# Shaping a nanobody interface with deoxyguanosine triphosphohydrolase inhibitor

The target is deoxyguanosine triphosphohydrolase inhibitor.

Target sequence: MGRLYSGNLAAYKSALEGLEVLGCNVKITHEVVTERRVRAINIEVSMMTSGDMMGKESFMHYDDDVLFNTCTAWMRGLAEAISSWK

Starting nanobody: EVQLLESGGGEVQPGGSLRLSCAASGFTISSNPVSWYRQAPGKQREWVSTILRDGEALYAESVKGRFTISRDNAKNTLYLQMSSLRAEDTAVYYCAKFGYSSSPRLRGWLYYWGQGTLVTVKP

Predicted starting complex, target first:
């Protein structure tokens, strides 16, 4: 079984694509914090047409499944907030 | 204008429970995703939970199974039921809404934050 089985990856990609469909640019960077054996994922979401910052969050965990699932859930919430505006 | 007011924080023993409330005004809580964030002293603010418009609850994995987000649409109020509390849950808890402001002074996409409520889990 890989670090991230296909269900988790599909959900992660779907959440990312949801933001891109809304016209957002999603910048993701990864870091390894060697002392604590954890991975950090930093996500910056901006609106492509205006450059406006739509969201910025950092996630850190030693378990990759936890890390990616948390990122996925956060991106889903942000996408809904953007799409619910009126 | 959008306003959020948190309450319900306090001191609790490890393993204890606490319910936080967030009174919302200036928007309809059932028509918007609304979130909880927390910030421990000296640390970055971190996302905890979001309830979507349809009622689906999303959680950071570290709190899943211990925390429950909910809302009372008649009172326009968001809740966070916390149980099995640990020292690492000590933080100021904020409710938050992300949205677009058309205000001349603050035009653009932004988070609306409350002032926060402190939760202390004693060692």
């Amino acid at each position: 079984m890989g670090r991230l089985y296909s269900g988790n990856l599909a959900a992660y990609k779907s959440a990312l694509e949801g933001l891109e469909v809304l016209g957002c640019n999603v910048k993701i960077t990864h870091e390894v914090v060697t002392e604590r054996r954890v991975r950090a994922i930093n996500i910056e979401v901006s609106m492509m047409t205006s450059g406006d910052m739509m969201g910025k969050e950092s996630f850190m965990h030693y378990d990759d499944d936890v890390l990616f699932n948390t990122c996925t859930a956060w991106m889903r919430g942000l996408a809904e907030a953007i799409s619910s505006w009126k | 204008e959008v306003q959020l007011l948190e309450s319900g924080g306090g001191e609790v023993q490890p393993g204890g429970s606490l319910r936080l409330s967030c009174a919302a005004s200036g928007f309809t809580i059932s028509s918007n995703p609304v979130s909880w964030y927390r910030q421990a002293p000296g640390k970055q603010r971190e996302w905890v939970s979001t309830i979507l418009r349809d009622g689906e609850a999303l959680y950071a994995e570290s709190v899943k199974g211990r925390f429950t987000i909910s809302r009372d649409n008649a009172k326009n109020t968001l809740y966070l039921q916390m149980s099995s509390l640990r020292a690492e849950d000590t933080a100021v808890y904020y409710c938050a809404k992300f949205g677009y402001s058309s205000s001349p002074r603050l035009r653009g996409w932004l988070y609306y934050w409350g002032q926060g409520t402190l939760v202390t889990v004693k060692p």

All structures and binding outcomes described here are computed predictions, not measurements.

## CDR3 and CDR2 against nonpolar target residues

Step 1 substitutes Y to W at position 111, in the binder's CDR3 (numbering is sequential along each chain). Y111 only grazes target M54, W74 and L78. Under this substitution, predicted binding is better, and the variant becomes the current lead. W111 forms a hydrogen bond to the backbone of target M54, while binder E61 loses a backbone hydrogen bond to target T70. The indole NH probably reaches an acceptor that the tyrosine hydroxyl is poorly placed to use.

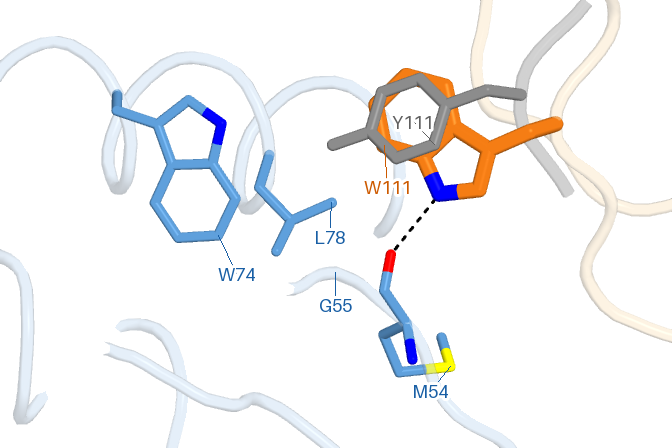
Y to W at position 111, with the old side chain in gray, the new one in orange and target M54, G55, W74 and L78 in blue. Only one of the repeated predictions is pictured each time, with dashes for its possible hydrogen bonds; the text counts only contacts that most of the models share.

Step 2 substitutes L to V at position 58, in CDR2, where leucine rests against target A73. The model says this greatly weakens the interface, so L58 stays. V58 still touches A73, and the contacts alone do not explain the loss. The shorter, β-branched side chain may cover this small helix residue less snugly.

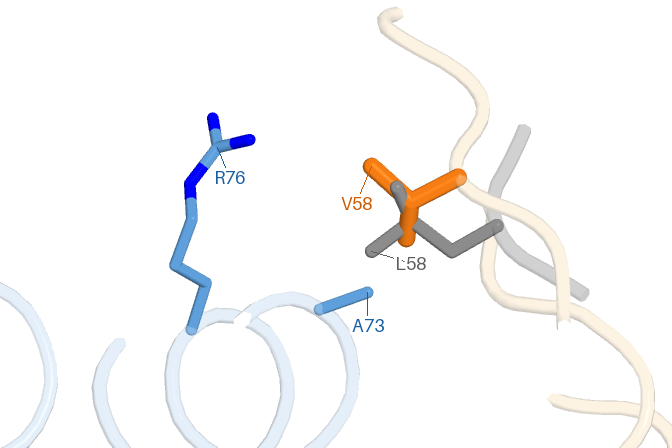
L to V at position 58, beside target A73 and R76.

Step 3 substitutes F to Y at position 98, in CDR3. F98 sits against a hydrophobic cluster formed by target M54, L78, A81 and I82. As a variant of the current lead, this is predicted to be a far weaker binder, and it is set aside. No reliable bound arrangement emerges. The added hydroxyl plausibly crowds the cluster, and burying it without a partner would be costly.

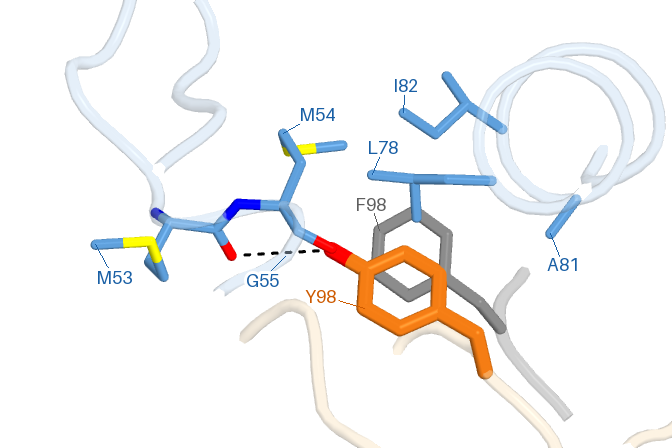
F to Y at position 98, among target M54, L78, A81 and I82.

## The loops facing target E80 and R76

Step 4 substitutes L to N at position 52, in CDR2, where leucine lies against target E80. With asparagine in place, the binder is expected to hold the target far more loosely, so L52 stays. The model cannot place the variant with confidence. Glutamate has a hydrocarbon stem beneath its charge, and leucine may cover that stem better than a polar amide does.

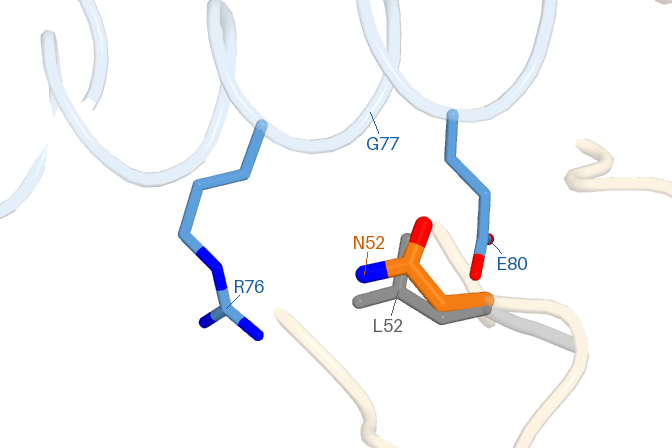
L to N at position 52, laid onto the current lead's pose near target R76, G77 and E80.

Step 5 substitutes L to R at position 52, putting a positive charge where leucine meets target E80. Under this substitution, computed binding is much worse, and the current lead stands. The pose is uncertain. Although arginine can pair with glutamate, its length and the nearby positive charge of target R76 may work against it here.

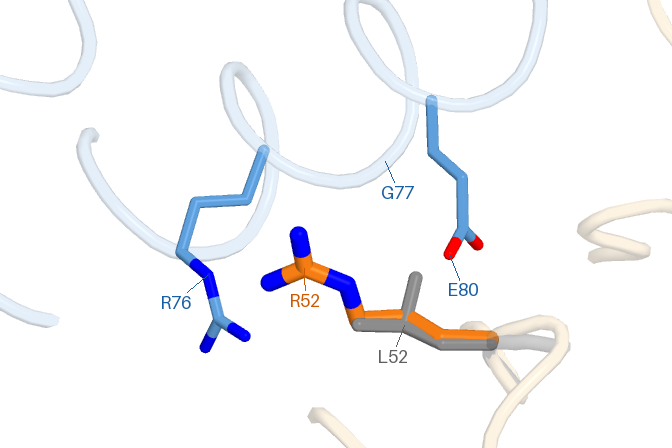
L to R at position 52, overlaid on the current lead's pose beside target R76, G77 and E80.

Step 6 substitutes R to D at position 53, also in CDR2. R53 makes a salt bridge and a backbone hydrogen bond with target E80, and lies against both E80 and S84. The model says the interface is greatly weakened, so R53 stays. There is no dependable pose to inspect, but repulsion between aspartate and target E80 is a likely cause.

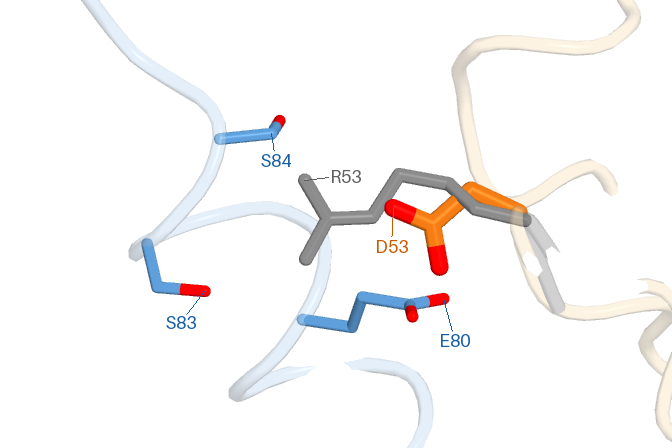
R to D at position 53, laid onto the current lead's pose near target E80, S83 and S84.

Step 7 substitutes P to K at position 33, in CDR1, where proline nestles against target E80 and A81. Relative to the current lead, the variant is a far weaker predicted binder and is dropped. Its placement is unresolved. A compact proline can sit close to the target helix, where a long, charged lysine probably cannot fit.

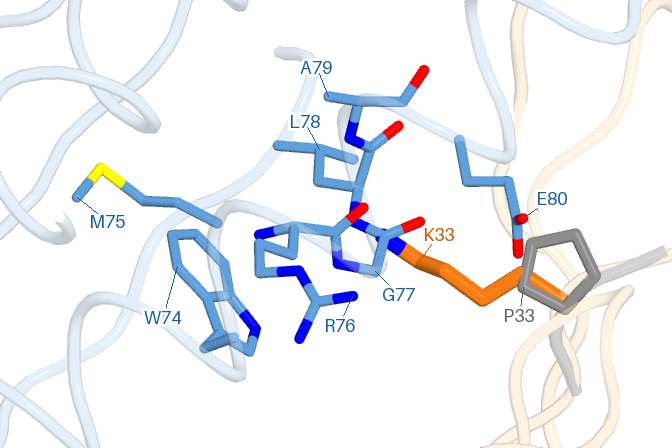
P to K at position 33, overlaid on the current lead's pose along target W74 to E80.

Step 8 substitutes R to Y at position 53, replacing the arginine that touches target E80 and S84 with an aromatic residue. Once tyrosine is introduced, the modelled binder grips far more loosely, and the current lead is kept. No convincing complex results. The rigid ring may be unable to settle along the helix as a flexible arginine does.

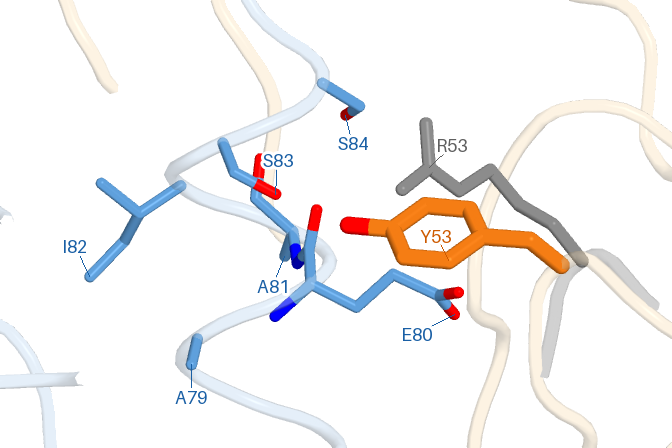
R to Y at position 53, laid onto the current lead's pose along target A79 to S84.

Step 9 substitutes L to K at position 52, again at leucine's contact with target E80. Under this substitution, predicted binding is much worse, so L52 remains. As with arginine, the binder finds no clear orientation. An opposite charge near E80 apparently does not make up for the nonpolar fit of leucine.

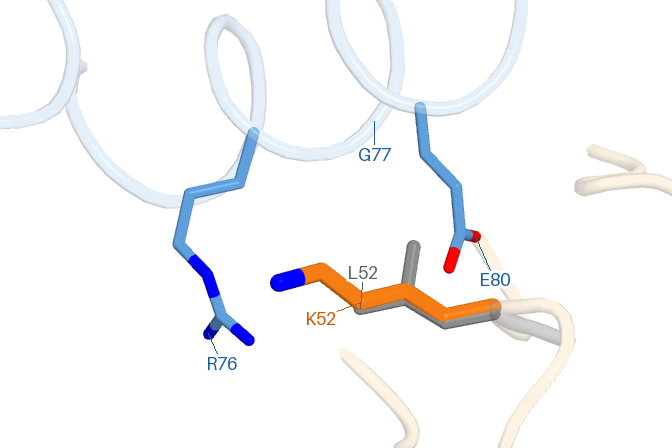
L to K at position 52, overlaid on the current lead's pose near target R76, G77 and E80.

Step 10 substitutes E to Y at position 56, in CDR2, where glutamate forms a salt bridge with target R76. According to the model, this severely weakens the interface, and E56 is retained. Y56 merely brushes R76. The lost charge pair is the likely reason, since the ring offers little contact in return.

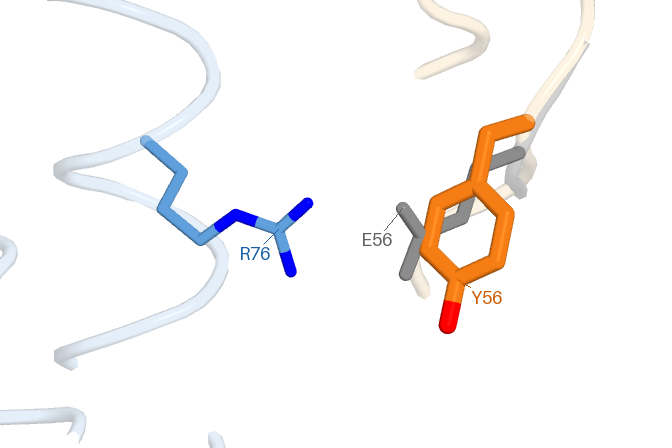
E to Y at position 56, beside target R76.

## Along the target helix from G77 to the W85 tail

Step 11 substitutes F to W at position 98, enlarging the ring that meets target M54, L78, A81 and I82. As a variant of the current lead, this is computed to be a far weaker binder, and it is discarded. The model offers no trustworthy pose. Together with the tyrosine result, this suggests that the cluster has no room for anything larger than phenylalanine.

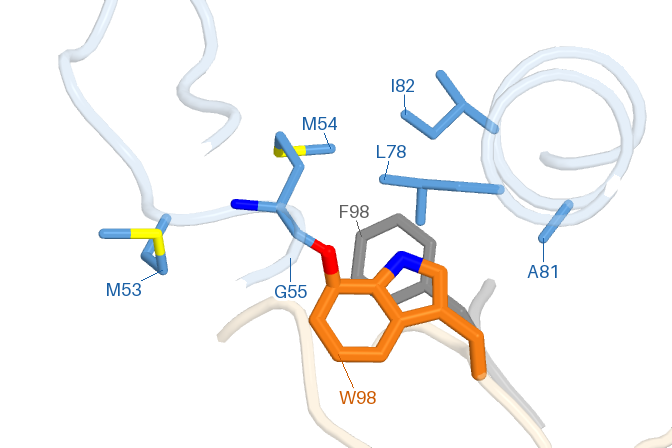
F to W at position 98, among target M54, L78, A81 and I82.

Step 12 substitutes R to S at position 53, shortening the side chain that pairs with target E80 and reaches S84. With serine in place, the binder is predicted to bind about as before, and the current lead keeps R53. S53 preserves the backbone hydrogen bond to E80 and replaces the salt bridge with a hydrogen bond. Positive charge therefore seems dispensable. The position appears to need a donor that fits beside E80, without the negative charge of aspartate or the rigid bulk of tyrosine.

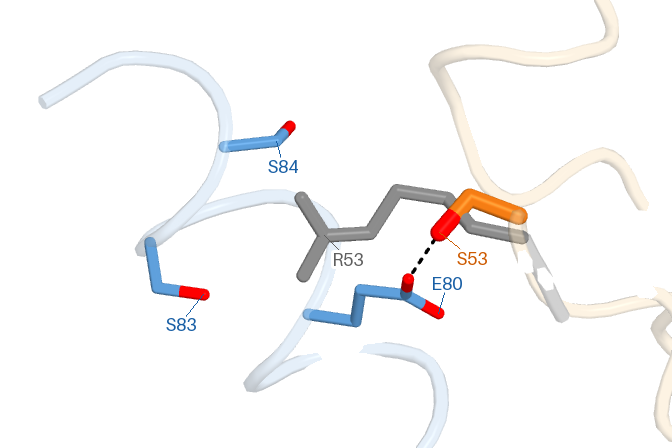
R to S at position 53, beside target E80, S83 and S84.

Step 13 substitutes Y to I at position 100, in CDR3, where tyrosine leans on target W85. Under this substitution, modelled binding is worse, so Y100 stays. I100 also lies against W85, leaving no obvious explanation in the contacts. Its β-branch may suit the conformation of the loop less well.

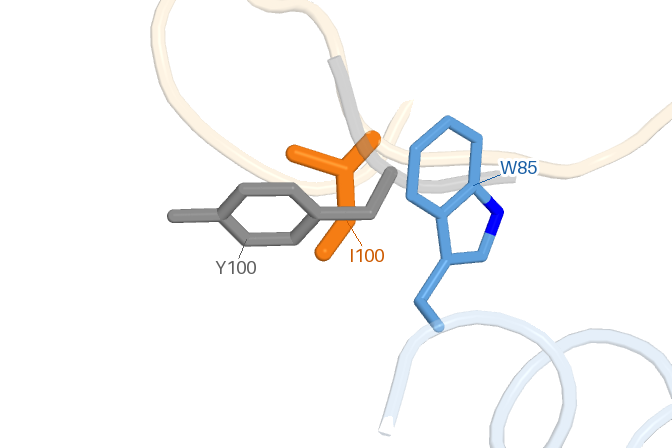
Y to I at position 100, beside target W85.

Step 14 substitutes P to G at position 33, removing the ring that touches target E80 and A81. The model says this greatly weakens the interface, and P33 is kept. G33 makes a backbone hydrogen bond to E80 but loses the packing, and glycine may also loosen the loop. With lysine faring badly too, the site seems to favor a compact, rigid residue.

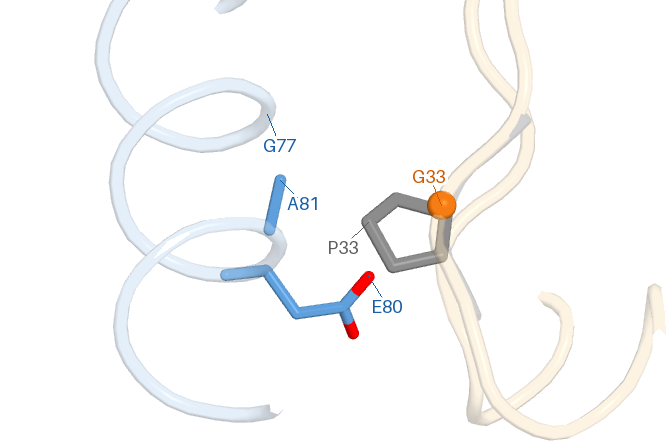
P to G at position 33, near target G77, E80 and A81.

Step 15 substitutes L to Y at position 52, exchanging the leucine against target E80 for a ring. Once tyrosine is installed, the binder is expected to bind far more loosely, and the current lead is unchanged. The bound geometry is again uncertain. Polar, charged and aromatic replacements all lose here, which suggests that both the size and the nonpolar character of leucine matter.

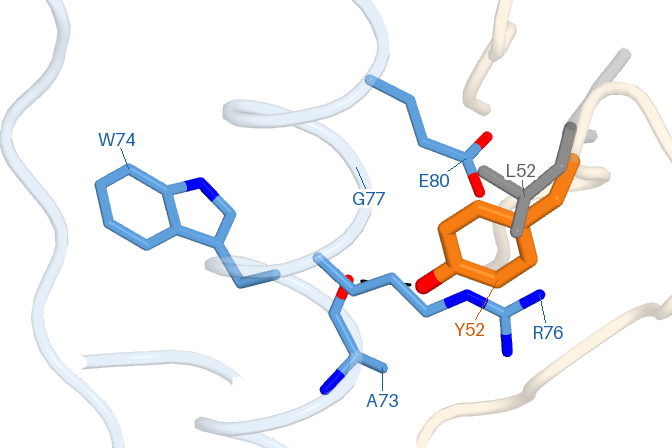
L to Y at position 52, near target A73, W74, R76, G77 and E80.

Step 16 substitutes Y to D at position 100, replacing the ring on target W85 with a short acid. With aspartate in place, the binder is predicted to hold the target about as before, and Y100 is retained. D100 scarcely reaches W85, but binder E61 gains contact with target N69 and recovers its backbone hydrogen bond to T70. These distant gains may offset the local loss, so an aromatic ring here does not appear essential.

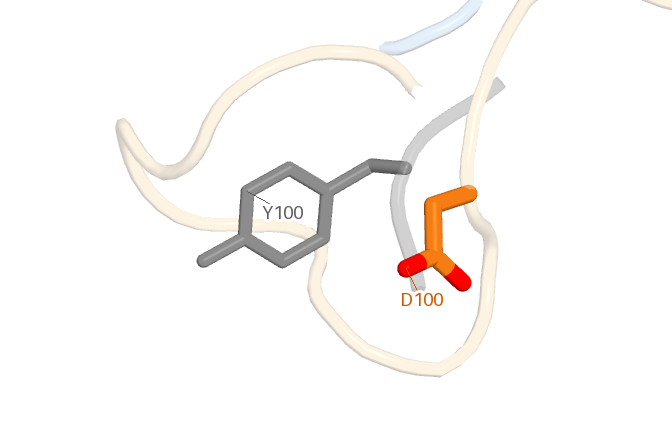
Y to D at position 100, with the old binder laid onto the new pose and no target residue close enough to draw.

Step 17 substitutes T to E at position 50, in CDR2, where threonine lightly touches target G77. Under this substitution, computed binding is much worse, so T50 stays. The variant cannot be positioned reliably. Glycine allows a close approach to the helix, and a longer, charged side chain probably finds neither room nor a partner there.

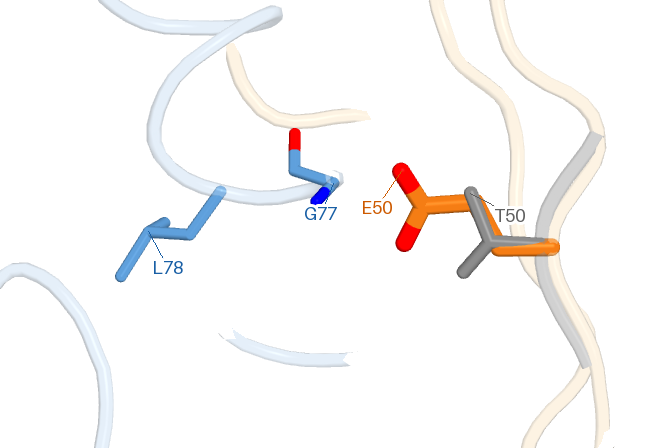
T to E at position 50, laid onto the current lead's pose near target G77 and L78.

## Within the CDR3 loop

Step 18 substitutes L to R at position 106, where leucine has no lasting contact with the target. The model says this strengthens the interface, and the variant, carrying W111 and R106, becomes the current lead. R106 has no persistent target partner either, so the contacts do not explain the gain. An indirect effect on the shape or charge of the loop is possible.

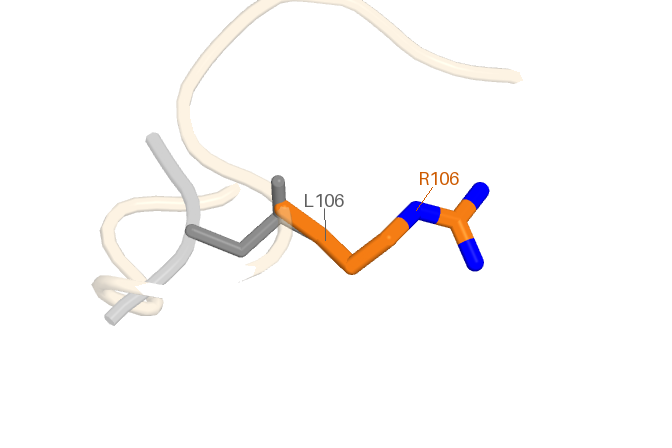
L to R at position 106, with no target residue close enough to draw.

Step 19 substitutes F to L at position 98, reducing the side chain that meets target M54, L78, A81 and I82. As a variant of the current lead, this is predicted to be a far stronger binder, and it is carried forward. L98 touches only M54 and A81, but binder W111 now rests on target L78, and binder W109 gains a backbone hydrogen bond to target D52. Since the larger tyrosine and tryptophan both fare badly, leucine probably relieves crowding and lets its neighbors settle onto the target while keeping the site nonpolar.

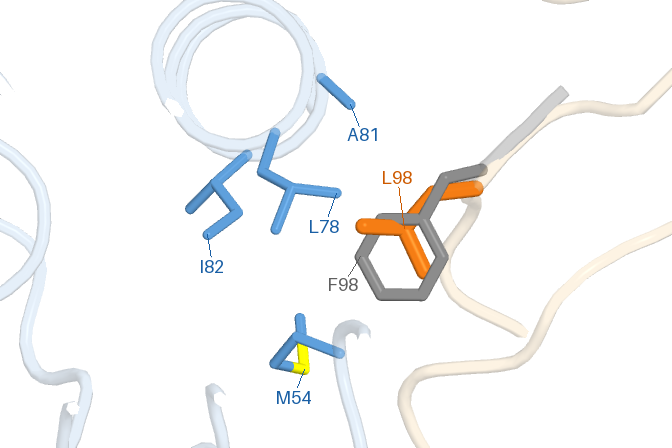
F to L at position 98, among target M54, L78, A81 and I82.

## The assembled interface

The best design overall combines Y to W at position 111, L to R at position 106 and F to L at position 98. It is predicted to bind far better than the starting nanobody, and its interface is modelled with confidence.

Final nanobody: EVQLLESGGGEVQPGGSLRLSCAASGFTISSNPVSWYRQAPGKQREWVSTILRDGEALYAESVKGRFTISRDNAKNTLYLQMSSLRAEDTAVYYCAKLGYSSSPRRRGWLWYWGQGTLVTVKP

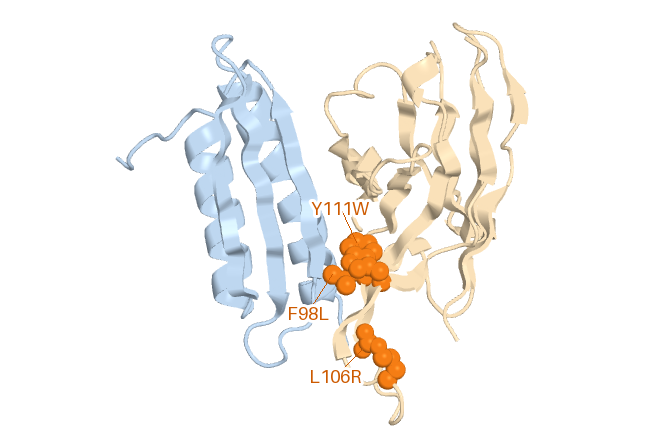
The whole final complex, with the target in pale blue, the binder in pale orange and the side chains that differ from the start as orange spheres.

The predictions favor a CDR3 that covers the target's hydrophobic surface without crowding it. Binder position 98 does best with leucine and poorly with enlarged rings. Binder W111 supplies a hydrogen bond to the target M54 backbone and packing on L78, while binder W109 spans target M47, D52, M54, I82 and W85. Position 100 accepts tyrosine or aspartate more readily than isoleucine, and position 106 favors arginine over leucine for reasons that remain unclear.

The framework also takes part in the modelled interface. Binder Y37 hydrogen bonds to target W74, binder W47 lies against target E57, F59, A73 and W74, and binder E61 touches target V66. Like W109, these binder residues are never varied, so their importance is inferred from contacts alone.

Along the target helix, the predictions favor closely fitted binder side chains: a compact proline at 33, a small threonine at 50, leucines at 52 and 58, an acid at 56 to pair with target R76, and arginine or serine at 53 to engage target E80. They disfavor an acid at 50 or 53, tyrosine at 52, 53 or 56, trimming at 33 or 58, and any trade of the nonpolar packing at 33 or 52 for a positive charge.